Scientist: The target is a bacterial zinc transporter, or possibly one domain of it: MSHHDHDDHHHNDGHAHAHSHSHHHDHAPAEMSFPEKMIKLLDHWIKHNDEHAKTYKGWADQARQNHLGRAALLIEEAAAMNLAVNEKFEQARALVDKK
The starting design is a 94-residue minibinder: SPNLMKAFKALIKIDDEDKVYKAAKKIVKSVSAEEIIPAIEKLLKKMESSGEEKAEYIRRVAFLLAFQLNQKSDGKANKKIKEFFAKLVSFRAS

Modelled complex:
């Protein structure tokens, strides 16, 4: 069950090279289906946006401690915008994964 | 709760950015998510039915409450907090 008959070695890249011997799916990730690529990209984007939001919140806290409350508020709003963007990415991911 | 909405009304009147931030943080620390989430929903409805200037003051308070609630949940926004942020960052009074 961990490998399928539909597994295929086709790829469009002329630079492909075979691995040694009795197995033969050593192509670069460029041979993932487009939906699989999209899911991976969306997962990476969501993760990075969450990490960026955490960084922004940390610096906004520093800004507040240094009496820069107006700037801190804008940075906090930017962090919240990243989380709102991730809501859209999650919805897109669900639509791609729907098949 | 009546006491929570009364506290929110007091926050809306505060102009000082440091004071309103500290007050919002204190409120969120003192109440459960189960109590504060419905109260933020009521703030959003009041924001949507208010004139431009008042709506902006309400928006700021609702944002700070949602932001502090998100911080309390270890920085990972749950679905409801994400919905609050989407409404608050896209809101336009008119």
């Amino acid at each position: 069950m961990s490998h399928h008959d539909h597994d295929d070695h086709h790829h469009n890249d002329g630079h492909a090279h075979a691995h040694s011997h009795s197995h033969h799916h050593d192509h670069a990730p460029a041979e993932m289906s487009f939906p699989e690529k999209m899911i991976k990209l969306l997962d990476h984007w969501i993760k990075h946006n969450d990490e960026h939001a955490k960084t922004y919140k940390g610096w906004a806290d520093q800004a507040r401690q240094n009496h820069l409350g107006r700037a801190a508020l804008l940075i906090e709003e930017a962090a919240a915008m990243n989380l709102a963007v991730n809501e859209k990415f999650e919805q897109a991911r669900a639509l791609v994964d729907k098949k | 709760s009546p006491n929570l909405m009364k506290a929110f009304k007091a926050l809306i009147k505060i102009d000082d950015e440091d004071k309103v931030y500290k007050a919002a943080k204190k409120i969120v620390k003192s109440v459960s998510a189960e109590e504060i989430i419905p109260a933020i929903e009521k703030l959003l409805k009041k924001m949507e039915s208010s004139g431009e200037e008042k709506a902006e003051y309400i928006r700021r308070v609702a944002f700070l409450l949602a932001f502090q609630l998100n911080q309390k949940s270890d920085g990972k926004a749950n679905k409801k907090i994400k919905e609050f942020f989407a409404k608050l960052v896209s809101f336009r009074a008119s």
Where does it sit?

Colleague: Against a helical face of the target, where nonpolar Leu73, Ala80, Met81 and Leu83 lie among charged residues such as Lys57, Arg64, Glu76 and Glu77. The binder meets it with helices 2, 4 and 5. All structures and effects on binding here are computed, not measured. Each design is compared with the baseline, the best one so far.

Scientist: Binder Gln71 in helix 4 grazes target Lys57, and binder Glu83 in helix 5 grazes target Glu87. What do Gln71Glu and Glu83Asp do?

Colleague: They bring a predicted loss, with no reliable placement of the binder. Such faint original contacts don't explain it.

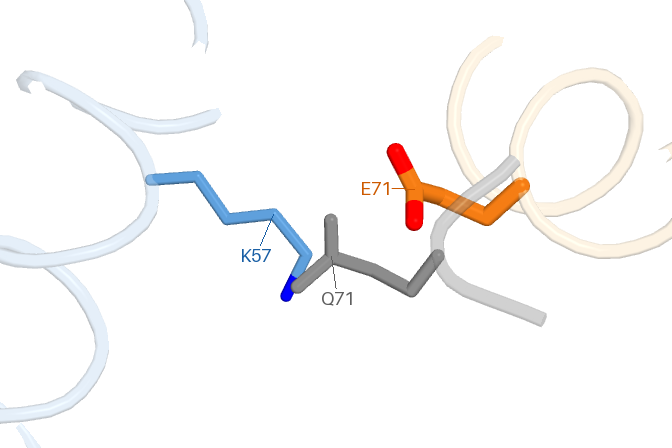
Gln71Glu beside target Lys57, with the old side chain gray, the new one orange and the target blue. These views use one predicted model apiece and draw its polar contacts as dashes; a bond that most other predictions lack is treated as absent in the text.

Scientist: What about Phe63Leu with Leu64Ser, in helix 4? The phenylalanine rests on target Leu73, Glu76, Glu77 and Ala80, while the leucine brushes target Arg64, Leu73 and Glu76.

Colleague: The pair is predicted to be damaging, and no clear binding arrangement emerges. Smaller side chains may cover this patch poorly, though either swap could be responsible.

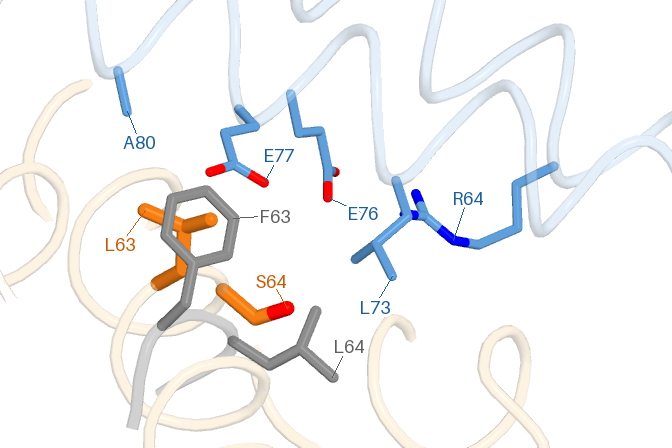
Phe63Leu and Leu64Ser with target Arg64, Leu73, Glu76, Glu77 and Ala80.

Scientist: Binder Tyr21 in helix 2 lies against target Arg64, and binder Phe67 in helix 4 against target Lys57 and Glu76. How do Tyr21Ser and Phe67Lys fare?

Colleague: That design is less likely to bind, by the model, and its position is uncertain. Removing both rings plausibly costs packing against those long target side chains.

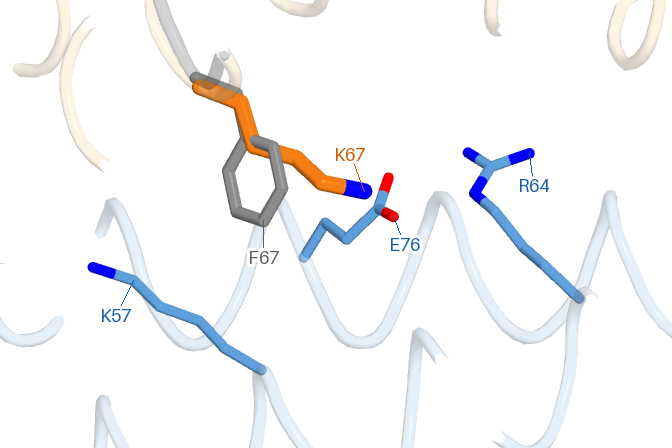
Phe67Lys, overlaid on the baseline pose, with target Lys57, Arg64 and Glu76.

Scientist: And Arg60Phe with Asn70Asp, in helix 4? The arginine just reaches target Leu73, and the asparagine skims target Lys57 and Leu83.

Colleague: These are predicted to be tolerated, leaving things about level. Binder Phe60 packs against target Leu73, binder Asp70 forms a salt bridge with target Lys57, and binder Tyr21 gains a hydrogen bond to target Glu76. Added contacts need not bring a net benefit, and the starting design remains the baseline.

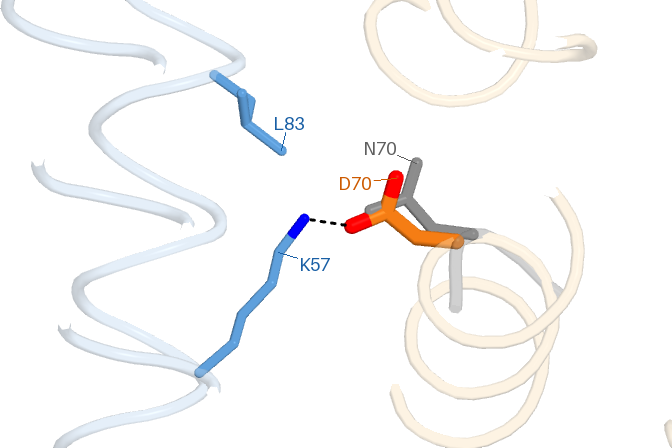
Asn70Asp with target Lys57 and Leu83.

Scientist: Binder Glu17 in helix 2 leans on target Arg70 and hydrogen-bonds to its backbone. What happens with Glu17Lys?

Colleague: It is predicted to destabilize the complex, and the model cannot place the binder securely. Lysine's side chain cannot accept a hydrogen bond, and its positive charge may be unwelcome beside an arginine.

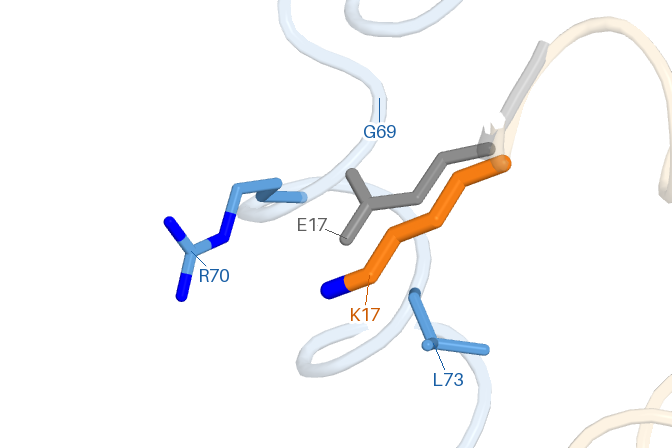
Glu17Lys, overlaid on the baseline pose, with target Gly69, Arg70 and Leu73.

Scientist: Take Phe63Ile alone, replacing the ring that covers target Leu73, Glu76, Glu77 and Ala80.

Colleague: The modelled interface deteriorates, leaving no dependable pose. Isoleucine is hydrophobic too, so the patch probably needs the reach and flat shape of the ring.

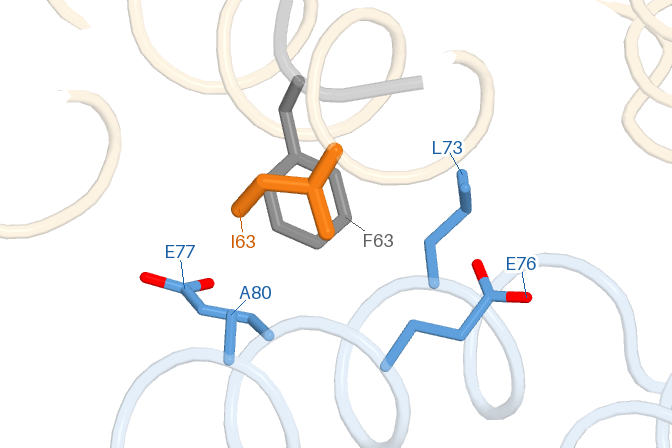
Phe63Ile with target Leu73, Glu76, Glu77 and Ala80.

Scientist: Suppose Phe63Arg, over that same patch, comes with Phe85Asn. Binder Phe85 in helix 5 sits on target Ala80 and Leu83.

Colleague: The result is a predicted loss, with the docking unresolved. Polar groups presumably make poor partners for these nonpolar target residues, but the two effects can't be separated.

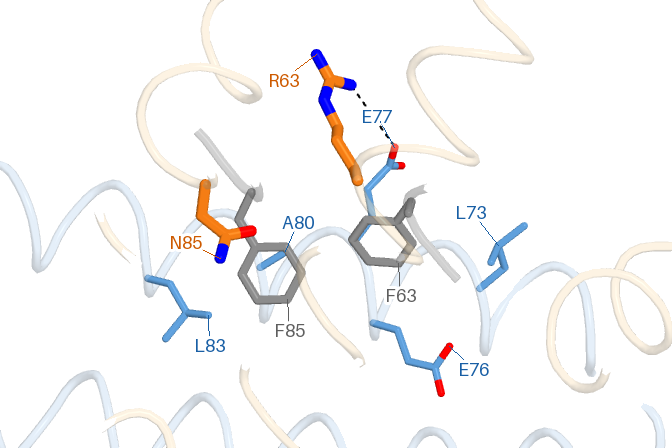
Phe63Arg and Phe85Asn with target Leu73, Glu76, Glu77, Ala80 and Leu83.

Scientist: What of Glu17Asp with Leu64Ala? They shorten the partner of target Arg70 and the side chain that brushes target Arg64, Leu73 and Glu76.

Colleague: Together they are predicted to be damaging, and no trustworthy pose appears. Aspartate keeps the charge but may fall short of the target backbone, or alanine may leave a gap.

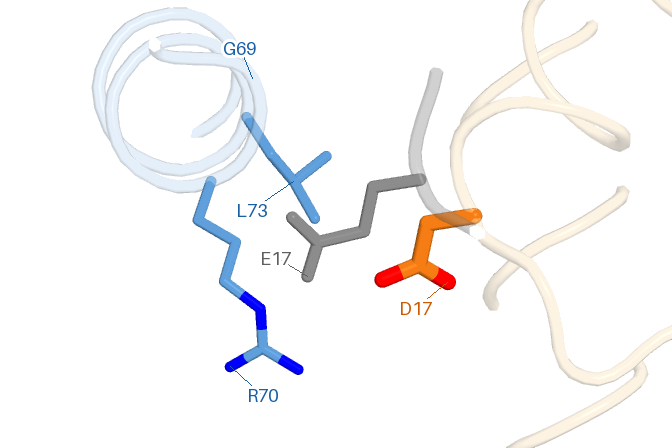
Glu17Asp with target Gly69, Arg70 and Leu73.

Scientist: And Leu64Gln by itself, starting from those same light contacts with target Arg64, Leu73 and Glu76?

Colleague: That gives a predicted gain and becomes the baseline. Binder Gln64 hydrogen-bonds to target Glu76, and binder Glu17 now packs against target Leu73. An amide can donate a hydrogen bond to a carboxylate, which leucine cannot, so it probably suits this partly charged spot better.

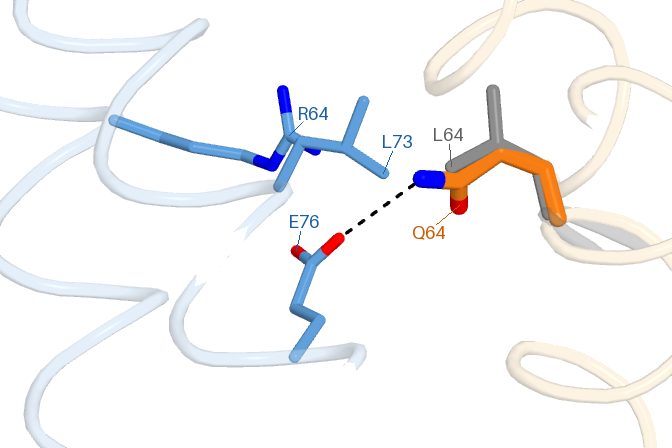
Leu64Gln with target Arg64, Leu73 and Glu76.

Scientist: From there, consider Phe63Pro, Gln64Tyr and Gln71Ile. The old residues supply, respectively, the ring over the patch around target Ala80, the bond to target Glu76, and glancing contacts with target Lys57 and Asp61.

Colleague: The predicted loss is large, and the binder finds no convincing position. Proline may distort helix 4 as well as removing the ring, and the bonding amide is gone too, so the blame may be shared.

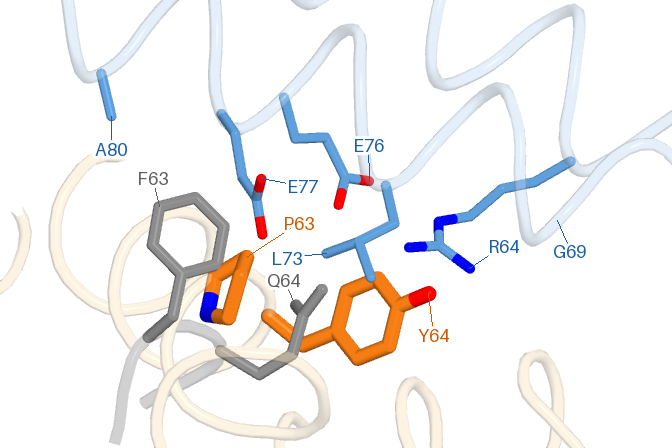
Gln64Tyr and Phe63Pro, overlaid on the baseline pose, with target Arg64, Leu73, Glu76, Glu77 and Ala80.

Scientist: How about Tyr21Trp, Asn70Tyr and Ala86Val? The old tyrosine rests on target Arg64, the asparagine skims target Lys57 and Leu83, and the alanine, in helix 5, hardly reaches target Ala84.

Colleague: The modelled interface improves, and all three carry forward. Binder Trp21 stays on target Arg64. Binder Tyr70 packs against target Lys57 and Leu83, hydrogen-bonds to the backbone of target Lys54, and bonds through its own backbone to target Lys57. Binder Val86 meets target Ala84 and Glu87. Elsewhere, binder Phe67 reaches target Ala79, binder Val89 reaches target Ala80, and binder Lys79 pairs with target Glu87. Larger side chains seem to fill spare room, though no single swap can take the credit.

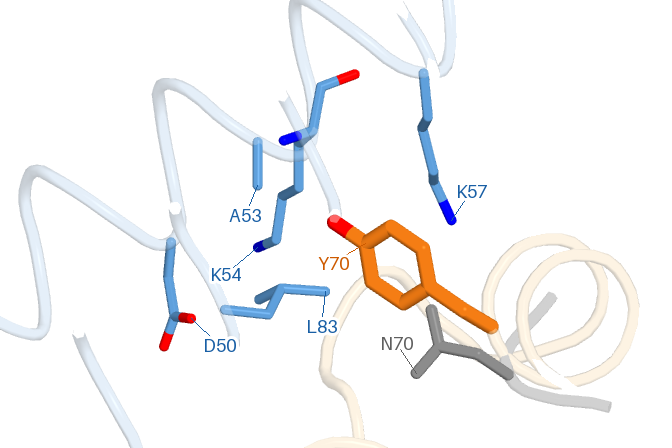
Asn70Tyr with target Asp50, Ala53, Lys54, Lys57 and Leu83.

Scientist: Binder Glu17 now bridges to target Arg64 and touches target Leu73, close to the like charge of target Glu76. Binder Phe67 covers target Lys57, Glu76 and Ala79, and binder Gln71 lies against that lysine. What follows from Glu17Gln, Phe67Leu and Gln71Glu?

Colleague: They are predicted to destabilize the complex and are dropped. Binder Gln17 keeps target Leu73 but has no salt bridge, and binder Leu67 loses target Ala79. Binder Glu71 pairs with target Lys57 but sits near target Asp61. Binder Tyr70 and Ala77 also lose contacts. Repulsion between the acids and the lost interactions may outweigh the new bridge.

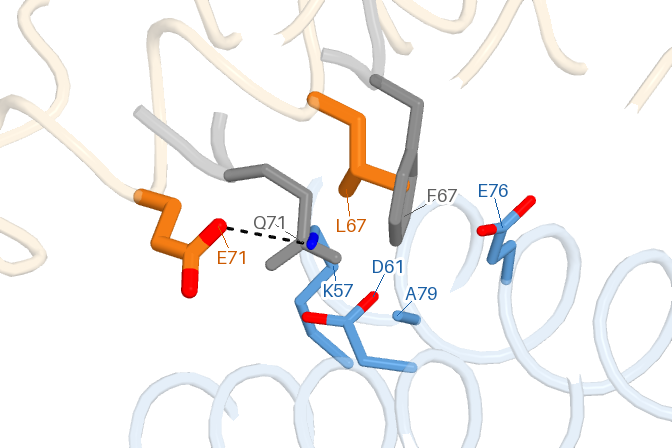
Phe67Leu and Gln71Glu with target Lys57, Asp61, Glu76 and Ala79.

Scientist: And Pro2Leu with Lys82Arg? The proline, in a loop, has no lasting target contact. The lysine, in helix 5, lies on target Leu83 and Glu87 and bridges to target Glu90.

Colleague: This design is more likely to bind, by the model, and takes over as the baseline. Binder Arg82 lies along target Asn86, Glu87 and Glu90, with its salt bridge now to target Glu87. Its broad charged group may fit this acidic patch better. Binder Leu2 makes no consistent contact, but an indirect contribution remains possible.

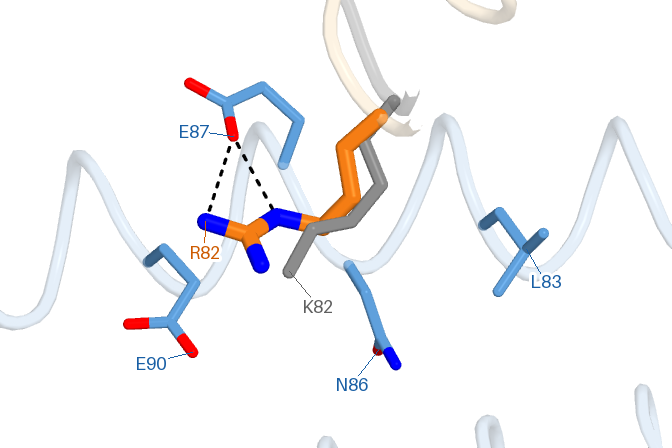
Lys82Arg with target Leu83, Asn86, Glu87 and Glu90.

Scientist: What about Lys19Ala with Phe67Leu? Binder Lys19 in helix 2 has no regular target partner, while the ring still covers target Lys57, Glu76 and Ala79.

Colleague: The pair is predicted to be advantageous, and both are kept. Binder Leu67 retains target Lys57 and Glu76. Binder Tyr70 trades its packing against target Lys57 for packing and hydrogen bonds with target Asp50, while binder Glu17 and Phe63 ease off target Leu73. The binder may be settling differently. Since Phe67Leu appears in both a predicted loss and a predicted gain, its context seems to matter.

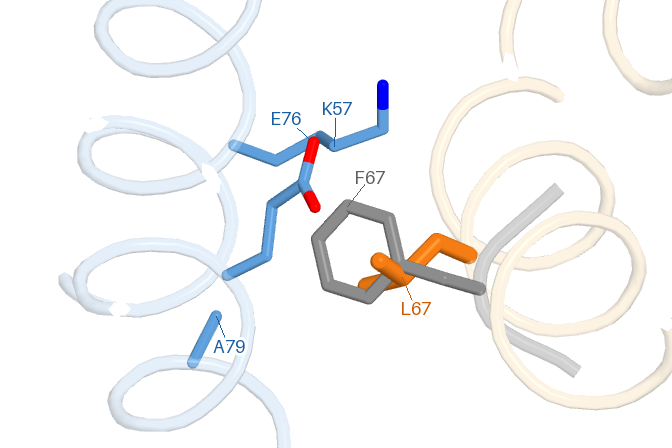
Phe67Leu with target Lys57, Glu76 and Ala79.

Scientist: Binder Arg92 in helix 5 forms a salt bridge with target Glu77. What does Arg92His do?

Colleague: The modelled interface deteriorates sharply, with no well-defined pose left. Histidine is shorter and mostly uncharged at neutral pH, so it probably cannot maintain that bridge.

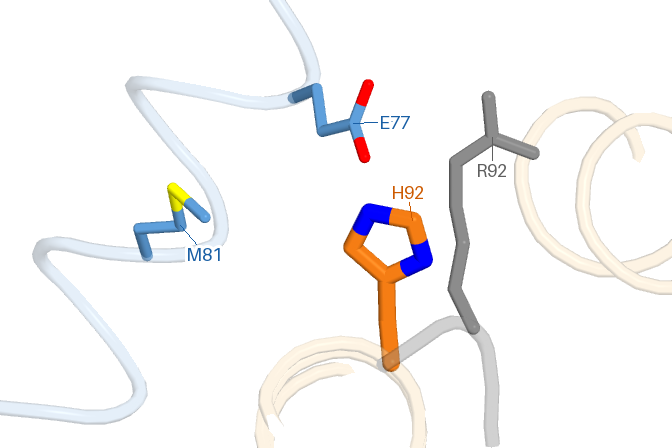
Arg92His with target Glu77 and Met81.

Scientist: And Glu17Gln, Glu34Gln and Phe85Leu? Binder Glu17 now only grazes target Arg64 and Leu73, binder Glu34 in helix 3 has no persistent target contact, and binder Phe85 rests on target Ala80 and Leu83.

Colleague: They are predicted to be severely damaging, and the binder's placement becomes unreliable. Losing the ring is a plausible cause, though removing two negative charges could also matter.

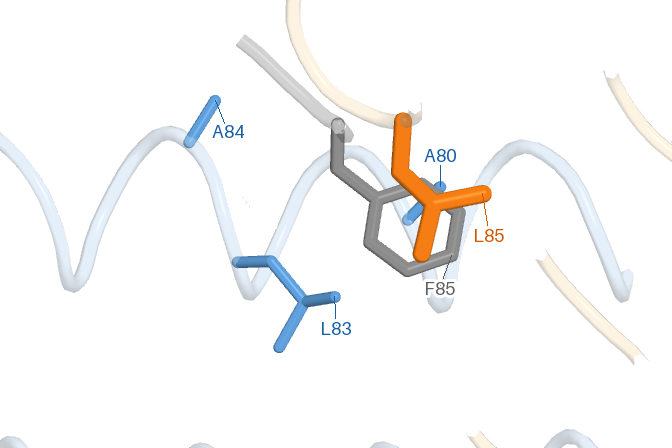
Phe85Leu with target Ala80, Leu83 and Ala84.

Scientist: Which design comes out best overall?

Colleague: The one carrying Pro2Leu, Lys19Ala, Tyr21Trp, Leu64Gln, Phe67Leu, Asn70Tyr, Lys82Arg and Ala86Val. It shows a large predicted gain over the start, and its interface is modelled with confidence. Its sequence is: SLNLMKAFKALIKIDDEDAVWKAAKKIVKSVSAEEIIPAIEKLLKKMESSGEEKAEYIRRVAFQLALQLYQKSDGKANKKIREFFVKLVSFRAS

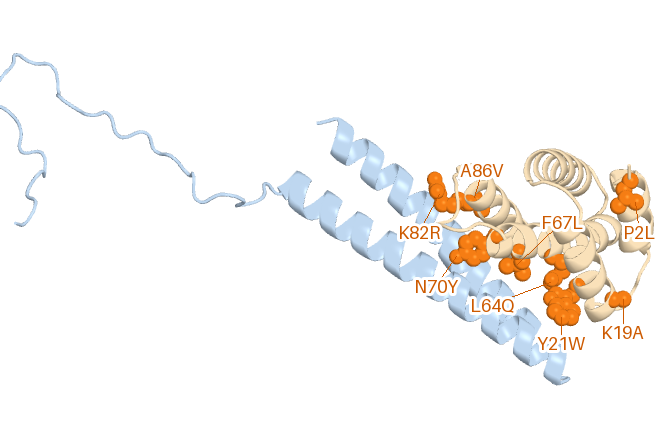
The final complex, with the target pale blue, the binder pale orange and the side chains that differ from the start as orange spheres.

Scientist: So what does this target want from a binder?

Colleague: The predictions favor nonpolar cover around target Ala80, Met81, Leu83 and Ala84, supplied by binder Phe63, Phe85, Val86 and Val89. The case for a ring is clearest at binder position 63. Around that core they favor positive partners for the target's acids: binder Arg59 and Arg92 for target Glu77, and binder Lys79 and Arg82 for target Glu87. They also favor a hydrogen-bond donor, binder Gln64, facing target Glu76.

Large aromatics with polar groups appear to suit the edges, with binder Trp21 at target Asp61 and Arg64, and binder Tyr70 at target Asp50 and Lys54, although that evidence comes from combined swaps. Binder position 67 can accommodate leucine.

The predictions argue against replacing binder Phe63, reversing the charge of binder Glu17, or giving up the salt bridge of binder Arg92. Less directly, they discourage shrinking binder Phe85, putting proline in helix 4, or placing an acid at binder position 71, beside target Asp61.